# Side-chain changes in a minibinder against a YCII-related domain-containing protein

A tryptophan, flanked by methionines from a neighbouring helix, marked the binding site on the target, a YCII-related domain-containing protein. Small strand residues lay alongside it, and charged side chains lined the edges. All structures and binding outcomes here were computed, and none was measured in an experiment.

Target sequence: MRYMLILHADEVAGAAIPPEQMKAAMDQMGAYAQALEKAGAFIATEALDFAAKGSLVSVRDGETQVQDGPFVESREQFGGYFIIEAANEDEARQWAARCPAAFWGTIEVRRIRDRSEY

Starting binder, 68 residues: MDRSEFLREVMRLLRAGDDEAAAEVIREYVRENPEERPKVLYLFLYYAALITKEQRDRLFEIIMRALS

The predicted pose of the binder on its target:
Amino acid sequence: MRYMLILHADEVAGAAIPPEQMKAAMDQMGAYAQALEKAGAFIATEALDFAAKGSLVSVRDGETQVQDGPFVESREQFGGYFIIEAANEDEARQWAARCPAAFWGTIEVRRIRDRSEY
Amino acid sequence: MDRSEFLREVMRLLRAGDDEAAAEVIREYVRENPEERPKVLYLFLYYAALITKEQRDRLFEIIMRALS
Repeated sequence: MRYMLILHADEVAGAAIPPEQMKAAMDQMGAYAQALEKAGAFIATEALDFAAKGSLVSVRDGETQVQDGPFVESREQFGGYFIIEAANEDEARQWAARCPAAFWGTIEVRRIRDRSEY
Repeated sequence: MDRSEFLREVMRLLRAGDDEAAAEVIREYVRENPEERPKVLYLFLYYAALITKEQRDRLFEIIMRALS
């Protein structure tokens, strides 16, 4: 089964990390991606632009409406993701807990619906 | 220069091997945005999974030199 690990970052918490600790966290992010690959669990990862740079698009009564992000005013904002292969949600949560980003933010774990379900 | 432009320019100069130009972009960004100084390393965090250890090491050195 595929899971999306959605990384919600807390910029205030991240900015408070001393430089040497932040460097270690960056190296741990690289090692985390390698661990996923070694386990055959890695599918994809991307970093997103800042939420405030995003666009929010809707259509109401045939009218397109566009607003600047973020979608929700929140201390934590969606900044990146992993897509992984895991046997079940417990395994996906164990991978999420190993991600260094979980220590200064929150990782949302969401199962990707299999194509056979629709 | 906003954050998105700042990040793109630093990464472009890193890839080009122009470490001094990258350091100058960082110094200028922080001069124009003093509140951003403690955030500079954090802004590159998600690139960490997308670049090599050698690139992370160089990026860290460039940032620390620029902010010294």

The binder laid helix 3 across the middle of the site. Helix 1 met the target loop bearing Asp49 and Phe50, while helix 4 followed the target helix from Pro19 to Asp27. Each mutant was made from, and compared with, the best design at that point, called the parent.

Mutant 1. Tyr42Phe likely left complex formation unaffected in the prediction. On helix 3, Tyr42 had rested against target Glu11, Gly14 and Met22. Phenylalanine kept those neighbours and added target Ala9, Asp10 and Trp104, suggesting that the ring mattered more than its hydroxyl. The change was not kept.

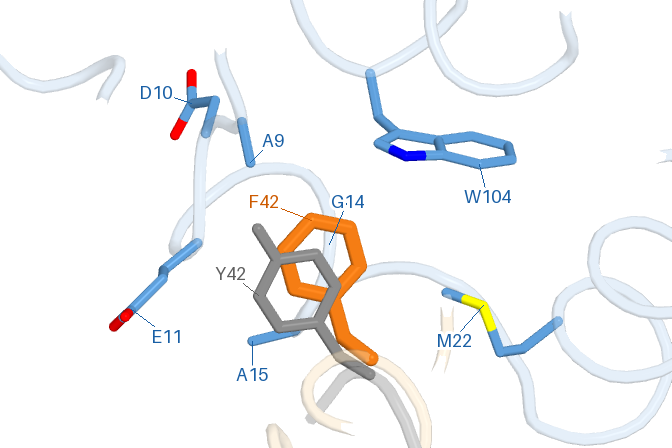
Tyr42Phe, with the old side chain in gray, the new one in orange, and target residues including Glu11, Gly14, Met22 and Trp104 in blue. These views use one predicted model apiece and draw its polar contacts as dashes; the description keeps to bonds found in a majority of the models.

Mutant 2. For Phe60His, predicted binding to the target was lower. Phe60, on helix 4, had covered target Pro19, Glu20 and Lys23, whereas histidine reached only Lys23. A smaller, more polar ring was probably a poorer partner for the nonpolar proline. The parent stayed.

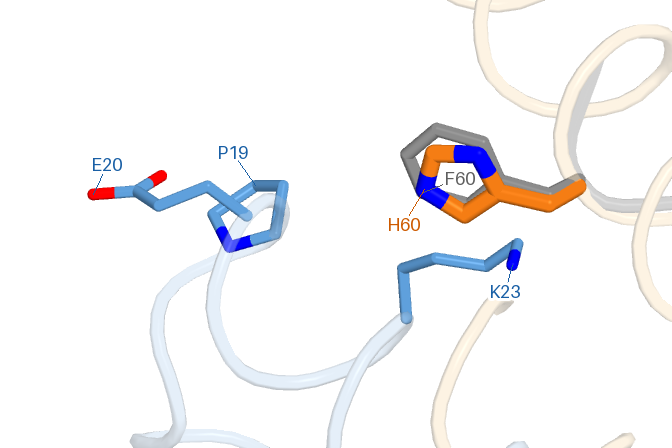
Phe60His beside target Pro19, Glu20 and Lys23.

Mutant 3. Versus the parent, the Tyr47Glu mutant was predicted to be the stronger binder. Tyr47, on helix 3, had made no lasting contact with the target, and glutamate only grazed target Ala47, so direct contacts did not explain the gain. Elsewhere, binder Glu36 no longer sat near the like-charged target Glu11, and binder Pro38 replaced Lys39 against target Ala15. A small resettling of the interface may have helped. Tyr47Glu was carried forward.

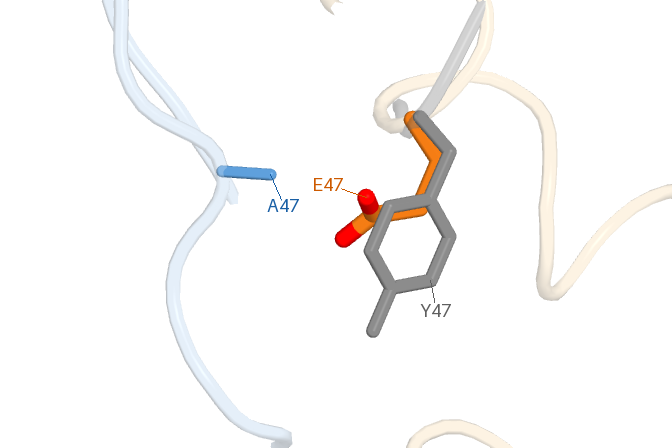
Tyr47Glu beside target Ala47.

Mutant 4. Put simply, Phe60Tyr was expected to leave the binder sticking to the target just as before. In this background, both rings lay against target Pro19 and Lys23. Unlike histidine, tyrosine preserved the contact with the proline, which may be why it was tolerated. The parent kept Phe60.

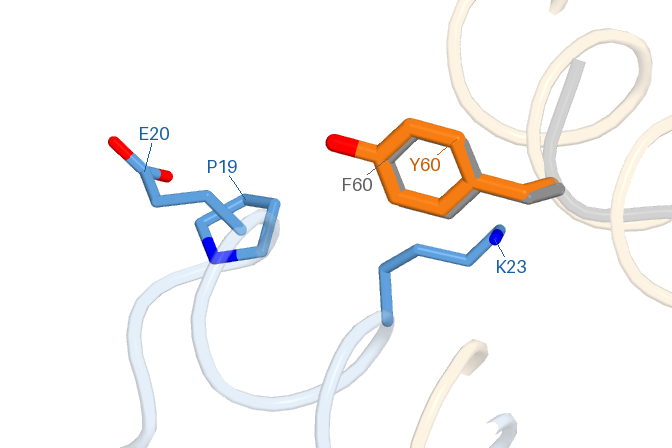
Phe60Tyr with target Pro19, Glu20 and Lys23.

Mutant 5. Ser4Arg with Arg56His likely disfavored complex formation, by a large computed margin. On helix 1, Arg4 leaned on target Asp49 without the hydrogen bond that serine had made, and nearby binder Asp2 lost its salt bridge to target Lys53. On helix 4, His56 still touched target Met26 and Asp27, but this shorter, mostly neutral residue lacked arginine's salt bridge to Asp27. Either change could have been responsible, and neither was kept.

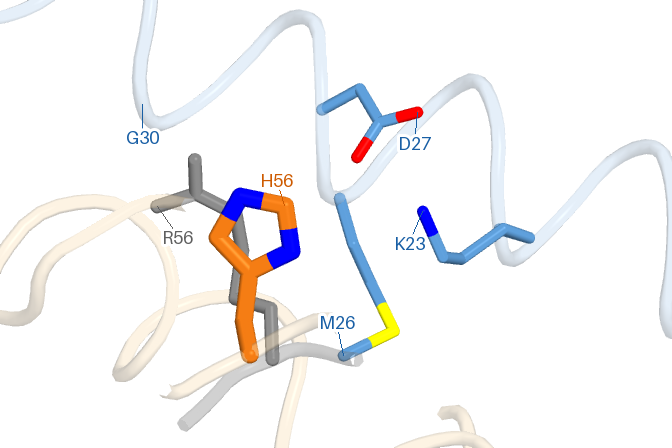
Arg56His near target Lys23, Met26, Asp27 and Gly30.

Mutant 6. For Leu7Lys, modelled binding to the target was steady. Both side chains at this helix 1 position rested on target Phe50. The hydrocarbon stretch of lysine could plausibly stand in for leucine while leaving the charge in water. The parent was unchanged.

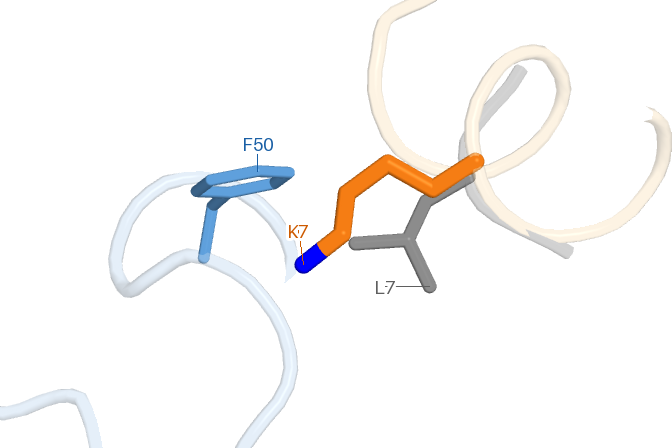
Binder Leu7Lys beside target Phe50.

Mutant 7. Versus the parent, the mutant combining Leu45Phe and Tyr46Met was probably the stronger binder, as modelled. In the middle of helix 3, Leu45 had touched target Ala25, Met26 and Met29, and phenylalanine extended that reach to Met22, Ala101 and Trp104. Met46 stayed on target Leu7 and Gly79 but gave up tyrosine's other contacts, including a hydrogen bond to the backbone of target Ala9. Better filling of the methionine-lined hollow was a plausible cause, although neither change was tried alone. Both were carried forward.

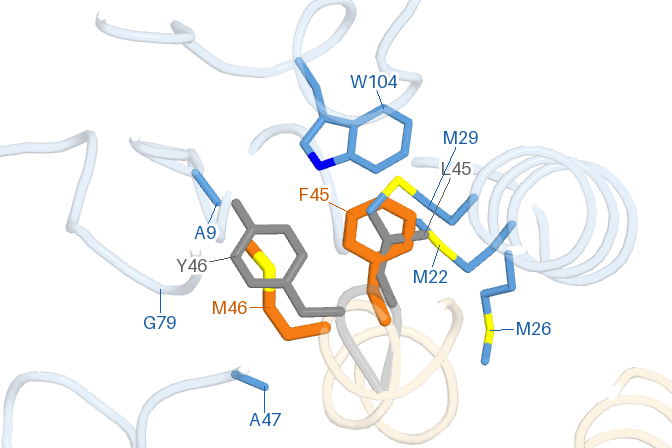
Leu45Phe and Tyr46Met among target residues including Met22, Met26, Met29, Gly79 and Trp104.

Mutant 8. Arg8Glu with Phe44Leu was predicted to make the binder stick far less tightly. Arg8, on helix 1, had only brushed target Asp49, as had Phe44, on helix 3, target Met26. Neither replacement held a contact. The binder shifted on the target, and helix 1 lost links to target Asp49, Phe50 and Lys53. The original residues may have supported the binder's shape or placement, since their own contacts hardly accounted for such a drop. The pair was discarded.

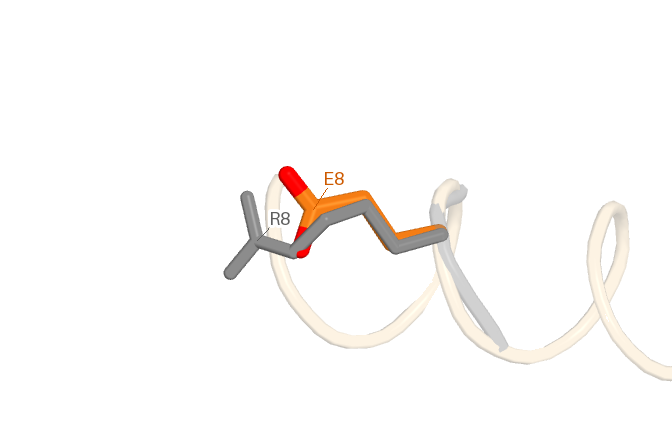
Arg8Glu, with the old binder laid onto the new pose and no target residue near enough to draw.

Mutant 9. Ala49Trp with Arg56Asp was computed to disfavor complex formation strongly. Ala49, on helix 3, had sat against target Phe82. Tryptophan, perhaps too bulky for that space, lay instead on target Ala24 and Gln28 and hydrogen-bonded to the Ala24 backbone. Asp56 lost arginine's hold on target Met26 and Asp27, putting a negative charge at a position that had paired with an acid. The effects could not be separated, and the parent stayed.

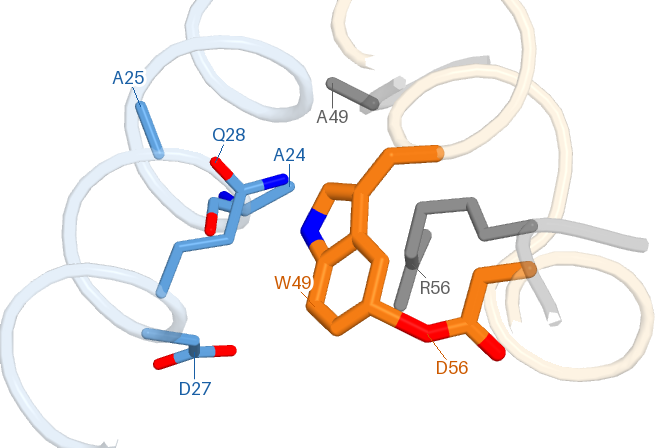
Ala49Trp and Arg56Asp with target Ala24, Ala25, Asp27 and Gln28, the old binder laid onto the new pose.

Mutant 10. For Phe60Tyr, now made in the parent containing Phe45 and Met46, predicted binding was steady. Tyrosine lost phenylalanine's contact with target Glu20 but retained Pro19 and Lys23, again pointing to the proline as the more important partner. The change was not adopted.

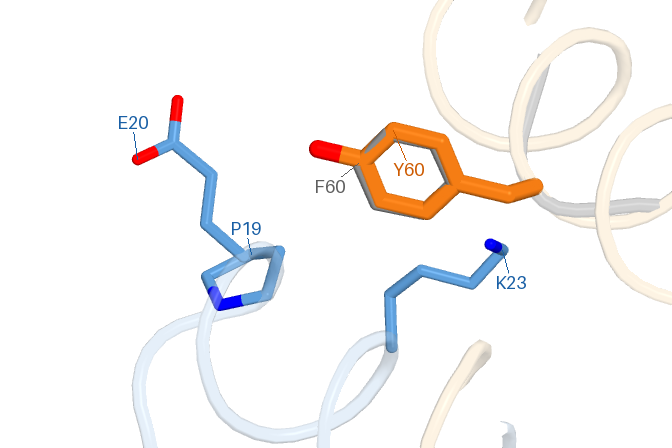
Phe60Tyr alongside target Pro19, Glu20 and Lys23.

Mutant 11. Versus the parent, the Arg56Trp mutant was predicted to be much the weaker binder. Tryptophan lay on target Lys23 and Met26 but could not replace arginine's salt bridge to Asp27. Binder Met46 also came off target Gly79, and binder Ala49 off target Phe82. Both the missing charge and the ring's bulk may have contributed. Arg56 was retained.

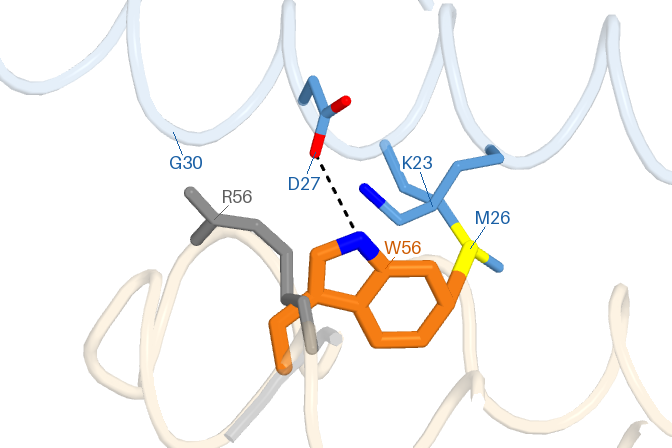
Arg56Trp near target Lys23, Met26, Asp27 and Gly30.

Mutant 12. Put simply, Leu50Ala with Phe60Pro made the modelled binder stick far less tightly. Leu50, on helix 3, had spanned target strand residues Thr45, Glu46 and Ala47, which alanine failed to reach. Pro60 kept target Lys23 but lost Pro19 and Glu20. Lacking a backbone amide hydrogen, it may also have distorted helix 4, where binder Lys53 lost its salt bridge to target Asp27. The cost could have come from either change, and both were dropped.

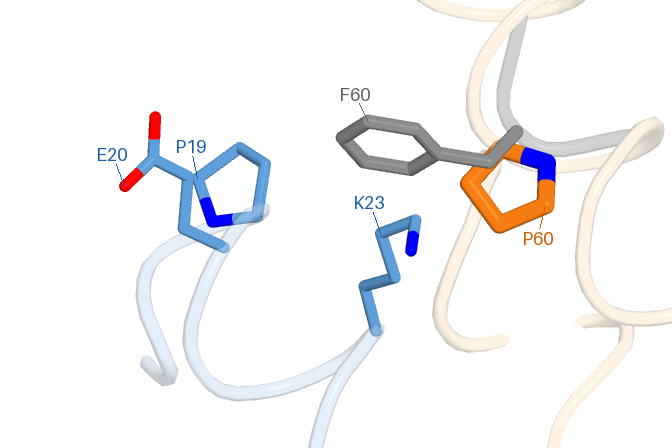
Phe60Pro beside target Pro19, Glu20 and Lys23.

Mutant 13. Tyr42Trp likely left complex formation unaffected, as computed. The larger ring kept tyrosine's contacts with target Glu11, Gly14 and Met22 while losing Ala15 and Trp104. Taken with Tyr42Phe, this suggested a position that accepted aromatic rings of different sizes. The parent kept tyrosine.

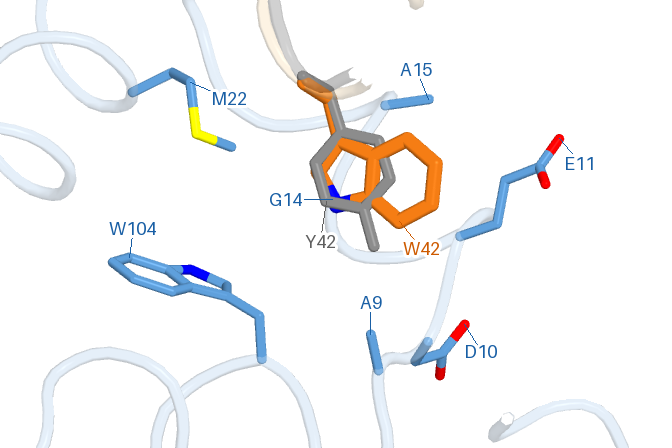
Tyr42Trp among target residues including Glu11, Gly14, Ala15, Met22 and Trp104.

Mutant 14. For Met46Leu with Asp57Asn, expected binding to the target was lower. Leucine, shorter than methionine and branched, kept target Gly79 but no longer reached target Leu7. On helix 4, Asn57 traded a salt bridge with target Lys23 for a hydrogen bond, while removing a like charge near target Asp27. Shallower packing, the lost ion pair or both may have outweighed that relief. Neither change was kept.

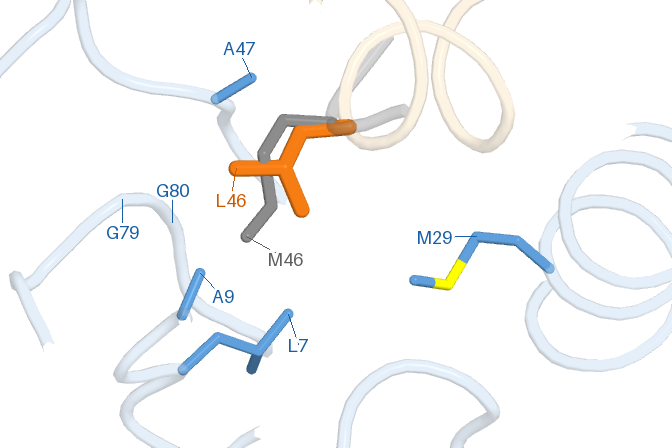
Met46Leu with target residues including Leu7, Ala9, Gly79 and Gly80.

Mutant 15. Versus the parent, the Arg56Lys mutant was probably the weaker binder in the prediction. Lysine still touched target Met26 but lost both the packing and the salt bridge with Asp27. Positive charge alone appeared insufficient, perhaps because arginine's longer reach and broad guanidinium group suited this gap better. The parent stayed.

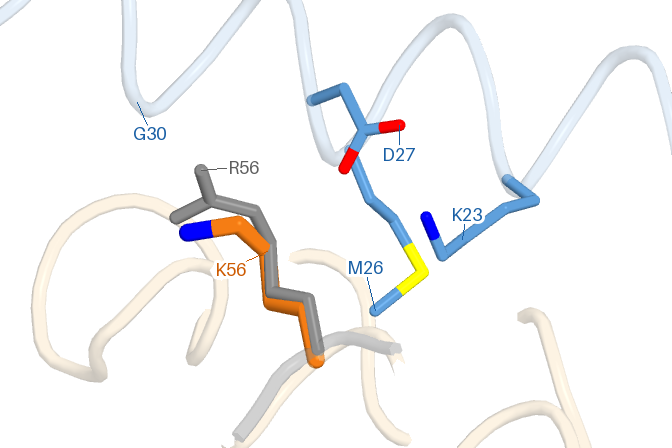
Arg56Lys near target Lys23, Met26, Asp27 and Gly30.

Mutant 16. Arg3Tyr with Leu50Gln was expected to make the binder stick much less tightly. On helix 1, Tyr3 stayed on target Phe50, hydrogen-bonded to its backbone and touched target Lys53, but arginine's salt bridge to target Glu11 was gone. Gln50 retained target Thr45 and lost Glu46 and Ala47. The missing charge pair and a polar group on the strand surface were both plausible causes. The pair was discarded.

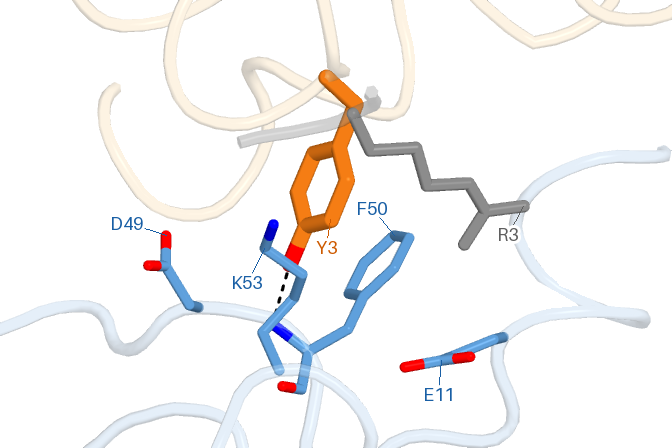
Arg3Tyr with target Glu11, Asp49, Phe50 and Lys53.

Mutant 17. Met46Phe with Arg56Ile was predicted to leave complex formation essentially unaffected. Phe46 added target Ala9 and Gly80 to methionine's contacts with Leu7 and Gly79. Ile56 rested on target Lys23 and Met26 without the salt bridge to Asp27, against which binder Lys53 now packed. Added packing may have offset the lost ion pair, or isoleucine may simply have been tolerated. The parent was retained.

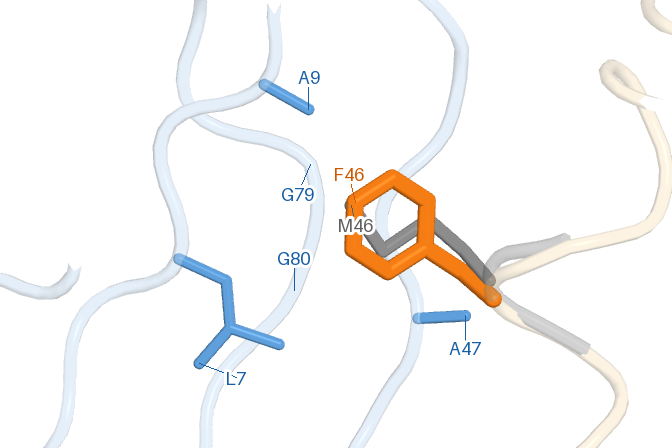
Met46Phe with target Leu7, Ala9, Ala47, Gly79 and Gly80.

The best design overall was mutant 7, which carried Leu45Phe, Tyr46Met and Tyr47Glu. It was predicted to bind far better than the starting design, and its interface was modelled with confidence.

Final sequence: MDRSEFLREVMRLLRAGDDEAAAEVIREYVRENPEERPKVLYLFFMEAALITKEQRDRLFEIIMRALS

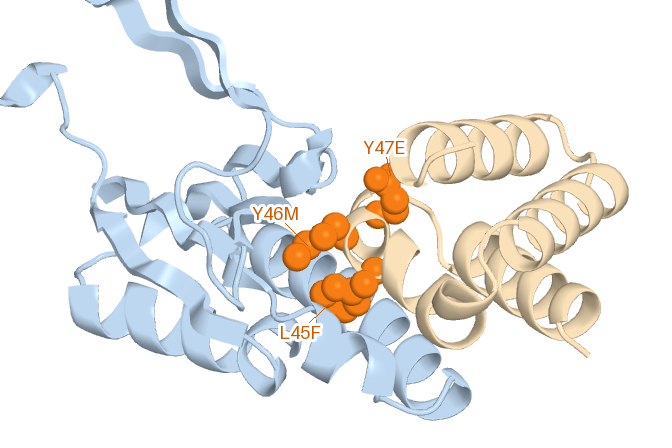
The final complex, with the target in pale blue, the binder in pale orange and the side chains that differ from the start as orange spheres.

For this target, the predictions favored a largely nonpolar face on binder helix 3. Phe45 filled the hollow by target Met22, Met26, Met29 and Trp104, with Met46 reaching to target Leu7, although their benefit was seen only as a pair. Position 42 accepted each aromatic ring tried, and the peripheral position 47 did better with glutamate than tyrosine. A small Ala49 by target Phe82 and a nonpolar Leu50 on the strand seemed worth keeping, on the evidence of double mutants.

Around that core, the predictions favored phenylalanine or tyrosine at binder position 60, over target Pro19, and arginine at 56, facing target Asp27. Isoleucine at 56 broke even in combination with Phe46. The best design also paired binder Arg3, Ser4 and Asp57 with target Glu11, Asp49 and Lys23, respectively. The clearest things to avoid were histidine at 60 and lysine or tryptophan at 56. Less certainly, the paired changes argued against proline in helix 4, an acid at 56, breaking those polar pairs at the edge, and treating lightly contacting binder residues such as Arg8 and Phe44 as free to change.